The target is a YgiT-type zinc finger domain-containing protein from Clostridia.

Target sequence: MKNDQSICPVCGGTLEEKLIQLDFRYKGRLIVIEGVPAQVCKDCGEQLISARTSKDIDVLLDSDIKPIKQINVPVLPFRHIAQA

Starting minibinder: SPNISKEELLEKVRRMINYIKNHEGGPVEVKNGVLERLYKEAKKFGDSKEVKEIIKELIKALEEYPDVFKEIIEKLKKLL

All structures and effects described here are model predictions, and none has been tested by experiment.

## Candidate 1

The binder mutations are Met16 to Gln, Val28 to Ile and Arg37 to Val. Met16 rests on target Pro9, Val28 sits against target Leu48 and Ile49, and Arg37 forms a salt bridge with target Glu46. The predicted call is greatly reduced binding. No reliable pose emerges, possibly because a hydrophobic contact and a charge pair are disturbed together. The starting sequence remains the working design.

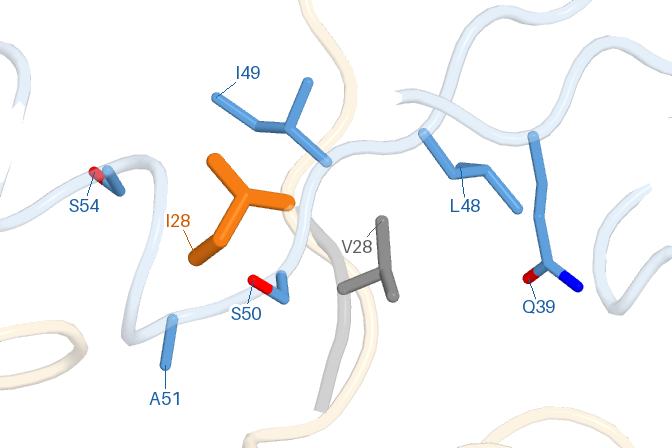
Val28 to Ile, overlaid on the earlier pose near target Leu48 and Ile49, with the old side chain gray, the new one orange and target residues blue. Dashes in these pictures mark polar contacts in a single prediction; the discussion ignores those that don't recur across predictions.

## Candidate 2

Arg15 goes to Glu, Glu24 to Ala and Val68 to Pro. Arg15 lies against target Pro9, Cys11 and Gly12 and hydrogen-bonds to the Val10 backbone. Glu24 has no lasting contact, and Val68 touches target Ala51 and Lys55. Predicted binding is sharply diminished, and the mutant is dropped. The complex cannot be placed with confidence. Glutamate cannot donate arginine's hydrogen bond, and proline may distort binder helix 4.

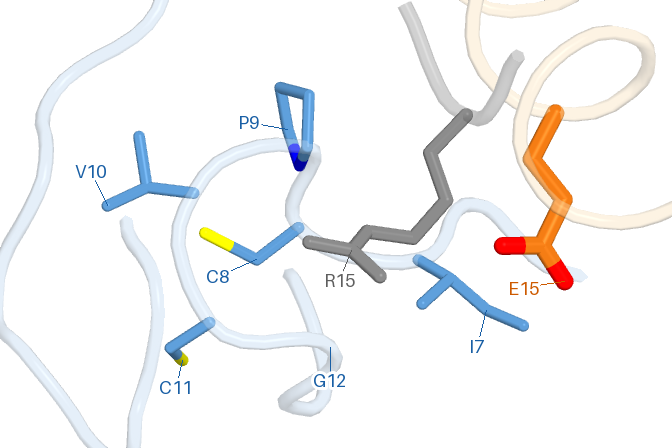
Arg15 to Glu beside target Ile7 through Gly12.

## Candidate 3

This candidate combines Val28 to Asp, Asp67 to Leu and Val68 to Pro. Val28 contacts target Leu48 and Ile49, Asp67 pairs with target Lys55, and Val68 meets target Ala51 and Lys55. In this variant, modelled binding is far weaker than in the working design, which stays. There is no dependable pose. A charge beside hydrophobic residues, a missing salt bridge and a helical proline are all plausible causes.

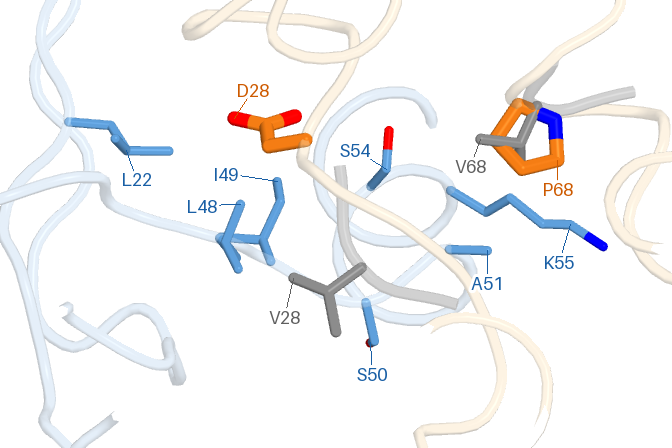
Val28 to Asp and Val68 to Pro, overlaid on the earlier pose near target Leu48, Ile49, Ala51 and Lys55.

## Candidate 4

Three binder loop residues change: His23 to Ser, Pro27 to Ile and Val28 to Leu. His23 hydrogen-bonds to target Ser6 and Gln39, Pro27 shares a backbone hydrogen bond with target Ala51, and Val28 leans on target Leu48 and Ile49. The prediction flags little change in affinity, so nothing is adopted. Ser23 touches target Gln5, Ile27 reaches target Pro9, and Leu28 pairs backbones with target Ile49. These gains may simply offset the lost contacts.

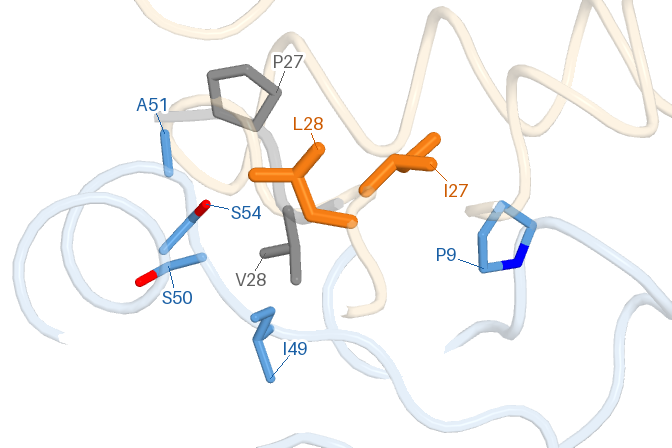
Val28 to Leu and Pro27 to Ile near target Pro9, Ile49 and Ala51, with the old binder overlaid on the new pose.

## Candidate 5

The mutations are Lys12 to Tyr, His23 to Lys and Pro27 to Asn. Lys12 grazes target Pro9 and Val10, His23 bonds to target Ser6 and Gln39, and Pro27 to the target Ala51 backbone. Computed binding is weaker, and the set is discarded. Tyr12 settles on target Pro9 and Val10 and Asn27 on target Ser50, but Lys23 finds no stable partner and binder Asp67 loses its salt bridge. The added packing apparently cannot replace those polar bonds.

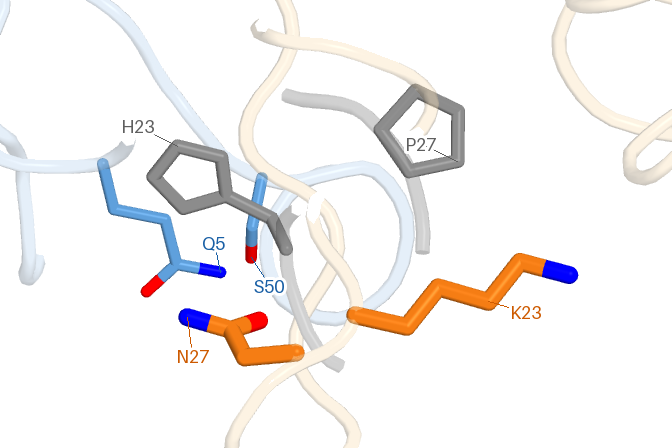
Pro27 to Asn and His23 to Lys near target Gln5 and Ser50, with the old binder overlaid on the new pose.

## Candidate 6

Here Arg15 goes to His and Glu29 to Ala. Arg15 holds the target's Pro9 to Gly12 loop, while Glu29 only brushes target Ile49. The predicted call is reduced binding, leaving the working design unchanged. His15 touches target Ile7 and Pro9 without the hydrogen bond to Val10, and Ala29 stays peripheral. Histidine is probably too short to do arginine's job.

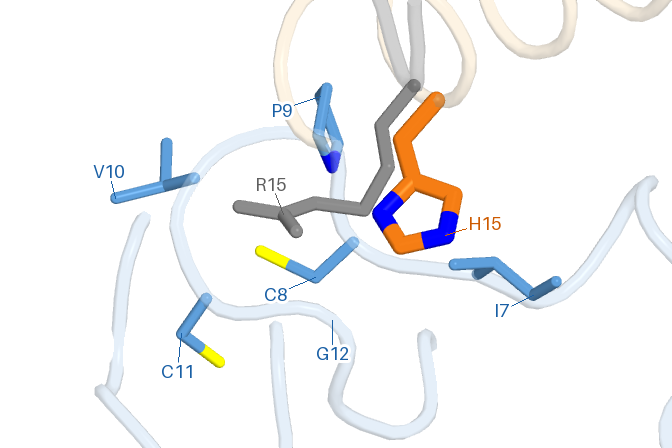
Arg15 to His beside target Ile7, Pro9 and Val10.

## Candidate 7

Tyr19 goes to Met, Pro27 to Val and Val30 to Tyr. Tyr19 lies among target Pro9, Leu15, Gln39 and Leu48 and hydrogen-bonds to Gln39. Pro27 bonds to the target Ala51 backbone, and Val30 touches target Gln47 and Leu48. Predicted binding is roughly preserved, and the mutant is not kept. Met19 retains only target Pro9 and Leu15, and Val27 makes glancing contacts. Tyr30 spreads over target Leu22, Phe24, Ile49 and Ile57, a hydrophobic patch that may compensate.

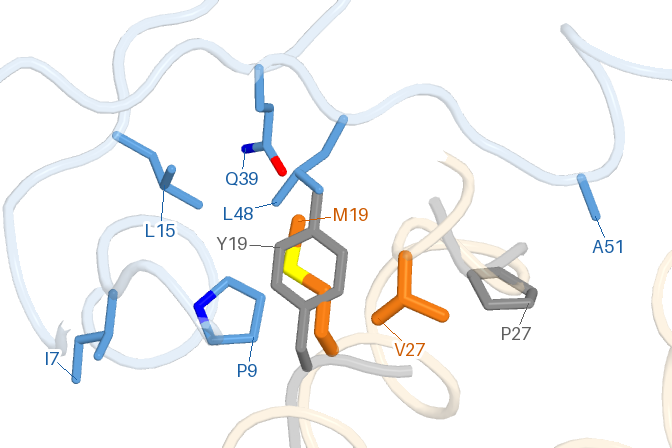
Tyr19 to Met and Pro27 to Val near target Pro9, Leu15, Gln39 and Leu48.

## Candidate 8

The set is Tyr19 to His, Glu24 to Asp and Val28 to Ala. Tyr19 bonds to target Gln39 amid Pro9, Leu15 and Leu48, Glu24 has no regular partner, and Val28 rests on target Leu48 and Ile49. In this variant, modelled binding is stronger, and it becomes the working design.

His19 keeps target Pro9 and Leu48. Asp24 gains a salt bridge with target Arg52 and a backbone hydrogen bond with Ala51, while Ala28 pairs backbones with target Ile49. Smaller side chains may let the binder loop lie closer along the target, though no single mutation can be credited.

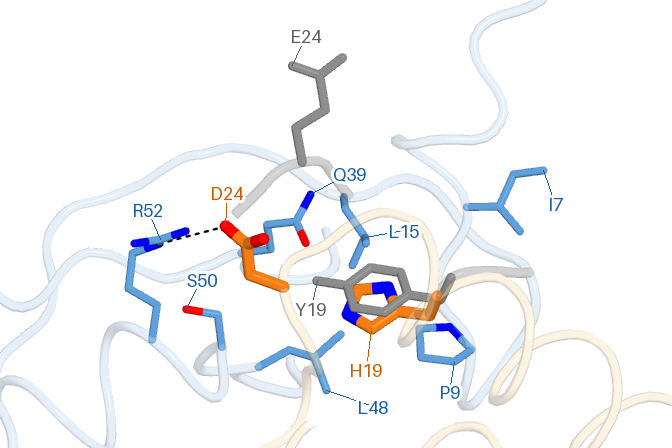
Tyr19 to His and Glu24 to Asp near target Pro9, Leu48 and Arg52.

## Candidate 9

Met16 goes to Arg and Arg37 to Asn. The old residues contact target Pro9 and Glu46, respectively. The prediction flags a large affinity loss, and both mutations are dropped. No convincing pose forms. As in candidate 1, position 16 turns polar and position 37 loses its charge, so either could be responsible.

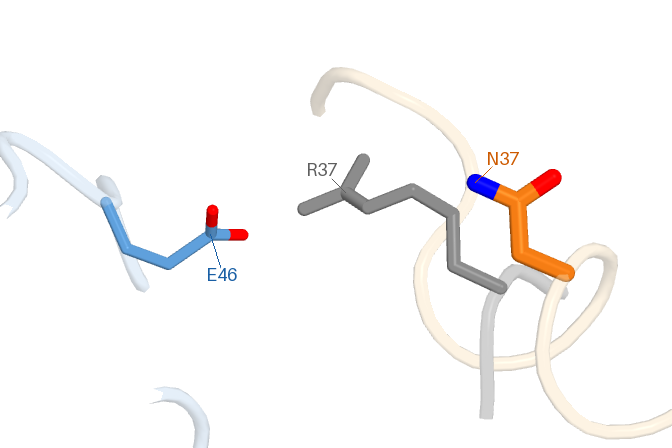
Arg37 to Asn beside target Glu46.

## Candidate 10

The mutations are His23 to Asn and Pro27 to Leu. In the working design, His23 touches and hydrogen-bonds to target Gln5 and Gln39, and Pro27 rests on target Leu48. Computed binding is tighter, so both are carried forward.

Asn23 keeps the Gln5 contact and the Gln39 hydrogen bond, and Leu27 spans target Pro9 and Leu48. Binder Ala28 and Val34 gain packing on target Ile49 and Val10, respectively, although binder Lys31 loses a salt bridge to target Asp23. A compact amide plus fuller hydrophobic coverage probably explains the gain.

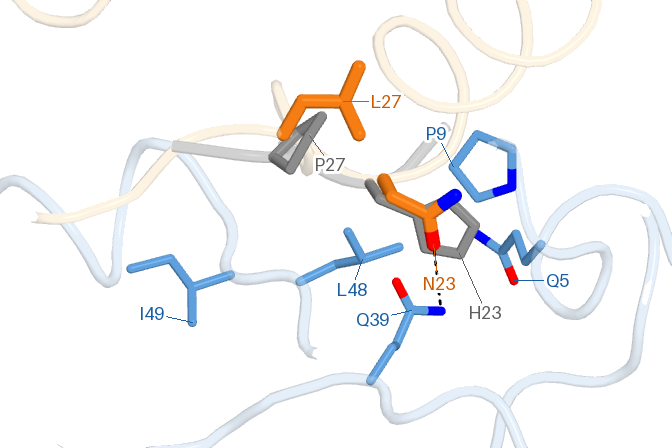
His23 to Asn and Pro27 to Leu near target Gln5, Pro9, Gln39 and Leu48.

## Candidate 11

Asn22 goes to Asp, Asn23 to Leu and Ala28 to Leu. Asn22 has a backbone hydrogen bond with target Gln5, Asn23 bonds to target Gln39, and Ala28 pairs with target Ile49. The predicted call is much reduced binding, and the set is rejected. All three hydrogen bonds disappear, as does binder Asp24's bond to target Ala51, and Leu28 shifts onto Ala51. The loop seems to slip out of register. Leu28 is tolerated in candidate 4, so its size alone may not be the cause.

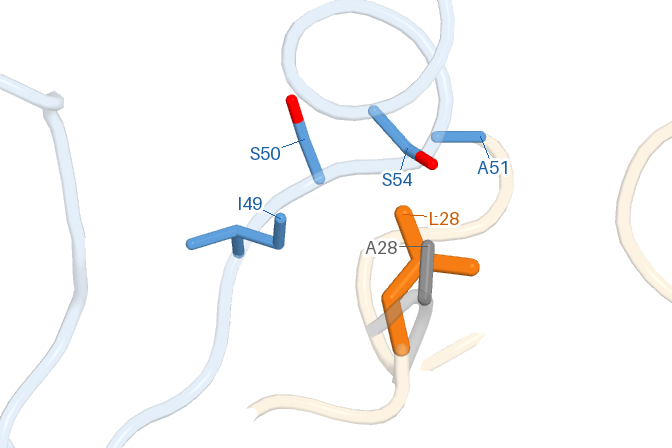
Ala28 to Leu near target Ile49, Ser50 and Ala51.

## Candidate 12

This candidate pairs Asp24 to His with Val34 to Trp. Asp24 bonds to the target Ala51 backbone, and Val34 sits against target Val10 and Glu46. Predicted binding is greatly diminished, so the working design stands. The mutant has no trustworthy pose. Tryptophan may overfill valine's space, and histidine removes a negative charge near target Arg52.

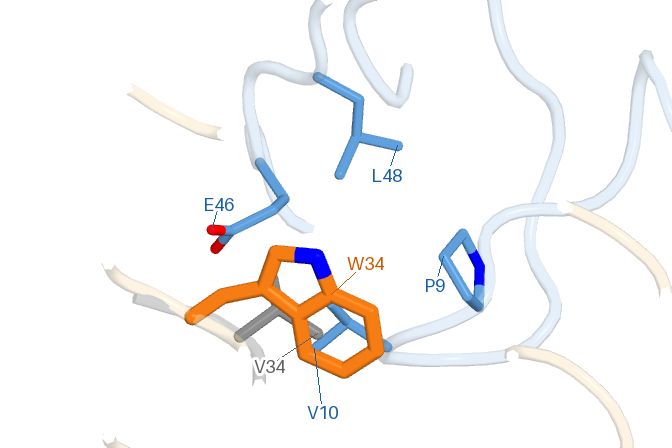
Val34 to Trp near target Val10, Glu46 and Leu48.

## Candidate 13

Arg15 goes to Lys, Asn23 to Arg and Arg37 to Trp. Arg15 now hydrogen-bonds to the backbone of target Cys8, Pro9 and Val10, Asn23 bonds to target Gln39, and Arg37 pairs with target Glu46. In this variant, modelled binding is far weaker, and nothing is kept. The pose is unresolved. Lysine retains the charge but probably cannot match arginine's spread of hydrogen bonds, and the other mutations also disturb polar links.

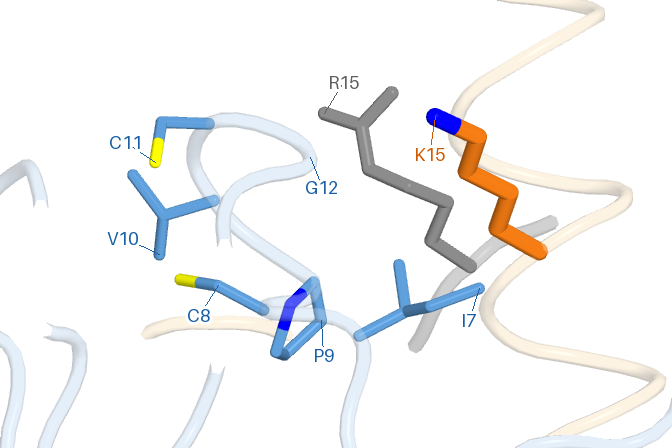
Arg15 to Lys beside target Cys8, Pro9 and Val10.

## Candidate 14

The mutations are Met16 to Tyr, Asn22 to Tyr and Asp67 to Glu. The old residues engage target Pro9, Gln5 and Lys55, respectively. The prediction flags an affinity loss, so the set is left behind. Tyr16 adds target Val10 and Tyr22 adds target Asp4, but Glu67 loses Lys55 and binder Leu27 leaves target Leu48. Those losses likely outweigh the aromatic contacts.

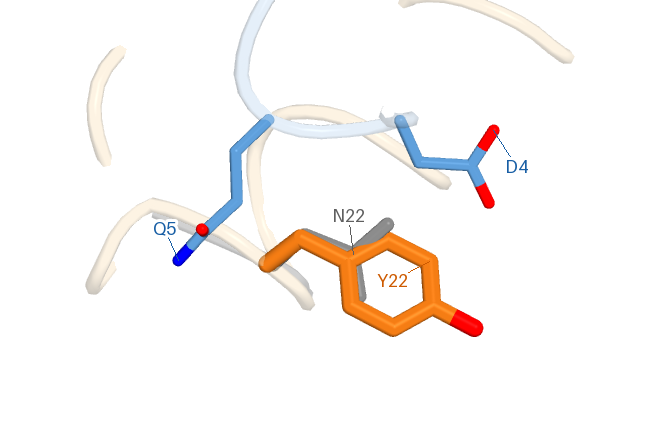
Asn22 to Tyr beside target Asp4 and Gln5.

## Candidate 15

Leu27 goes to Trp and Asp67 to Phe. Leu27 covers target Pro9 and Leu48, and Asp67 pairs with target Lys55. Computed binding is much weaker, and neither is adopted. Trp27 keeps both contacts and adds a backbone bond to target Ile49, but Phe67 has no lasting partner and binder Val68 also loses Lys55. Loosening of helix 4 from the target is the likelier cause, though tryptophan's bulk may contribute.

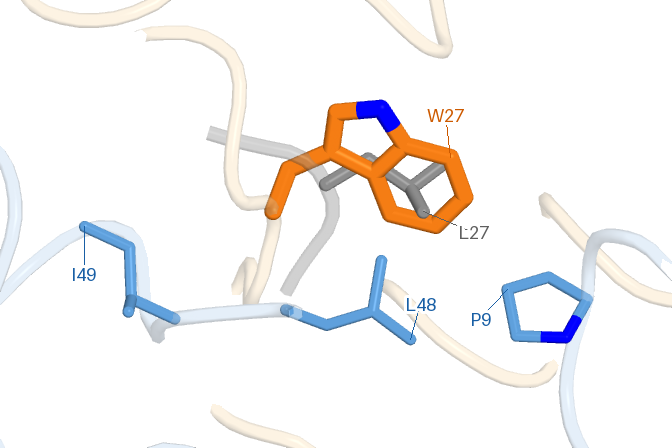
Leu27 to Trp near target Pro9, Leu48 and Ile49.

## Candidate 16

Ala28 goes to Ile and Val30 to Ile. Ala28 packs and pairs backbones with target Ile49, while Val30 now touches target Phe24. The predicted call is reduced binding, and the working design is retained. Ile28 keeps alanine's contacts, but Ile30 loses Phe24. Extra bulk may shift the loop, though the contacts explain this only in part.

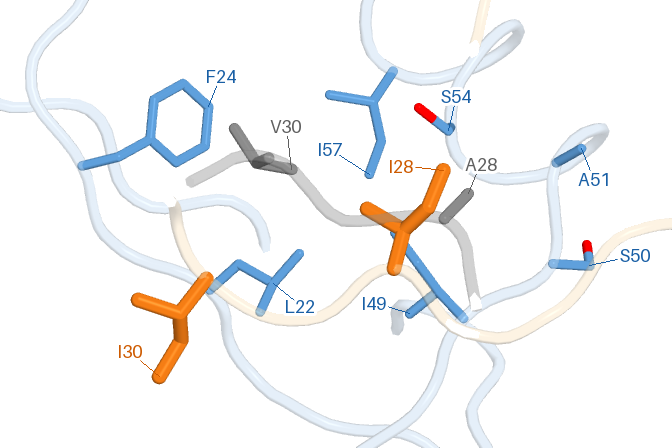
Ala28 to Ile and Val30 to Ile near target Phe24 and Ile49.

## Candidate 17

Arg15 goes to Ser and Val34 to Arg. Arg15 grips the backbone of target Cys8 through Val10, and Val34 contacts target Val10 and Glu46. Predicted binding is sharply diminished, and the mutant is discarded. No credible pose is found. Serine probably cannot reach the target loop, and arginine puts a long, charged side chain beside target Val10.

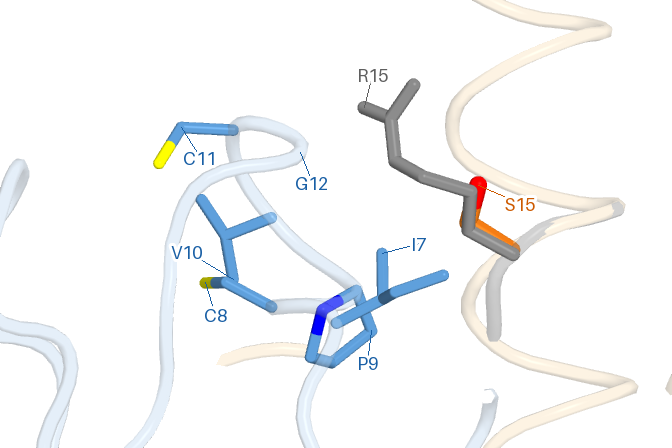
Arg15 to Ser, overlaid on the earlier pose beside target Ile7 through Gly12.

## What the target wants

The best design is candidate 10, which carries Tyr19 to His, His23 to Asn, Glu24 to Asp, Pro27 to Leu and Val28 to Ala. Its interface is confidently modelled, and its predicted binding is far better than the starting design's.

Final sequence: SPNISKEELLEKVRRMINHIKNNDGGLAEVKNGVLERLYKEAKKFGDSKEVKEIIKELIKALEEYPDVFKEIIEKLKKLL

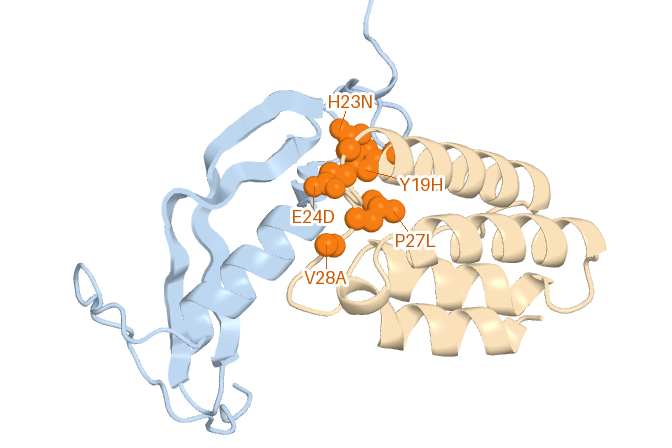
The final complex, with the target pale blue, the binder pale orange and the mutated side chains as orange spheres.

The predictions favor a hydrophobic core edged by polar anchors, although every mutation was tested in combination. Binder Met16, His19 and Leu27 surround target Pro9, and the latter two also cover Leu48. Modest hydrophobic side chains suit binder positions 30, 34 and 68, against target Phe24, Val10 and Ala51, respectively.

The favored anchors are binder Arg15 on the backbone of target Cys8 through Val10, Arg37 on target Glu46, and Asp67 on target Lys55. Every candidate replacing one of them is predicted to bind worse, even with a like-charged substitute. Binder His19 and Asn23 supply compact hydrogen-bonding groups for target Gln39. Small residues at binder positions 24, 25 and 28 accompany backbone pairing with target Ala51 and Ile49.

The predictions argue against long or charged residues at binder position 23, bulk at 34, proline in helix 4, and trading polar anchors for extra packing.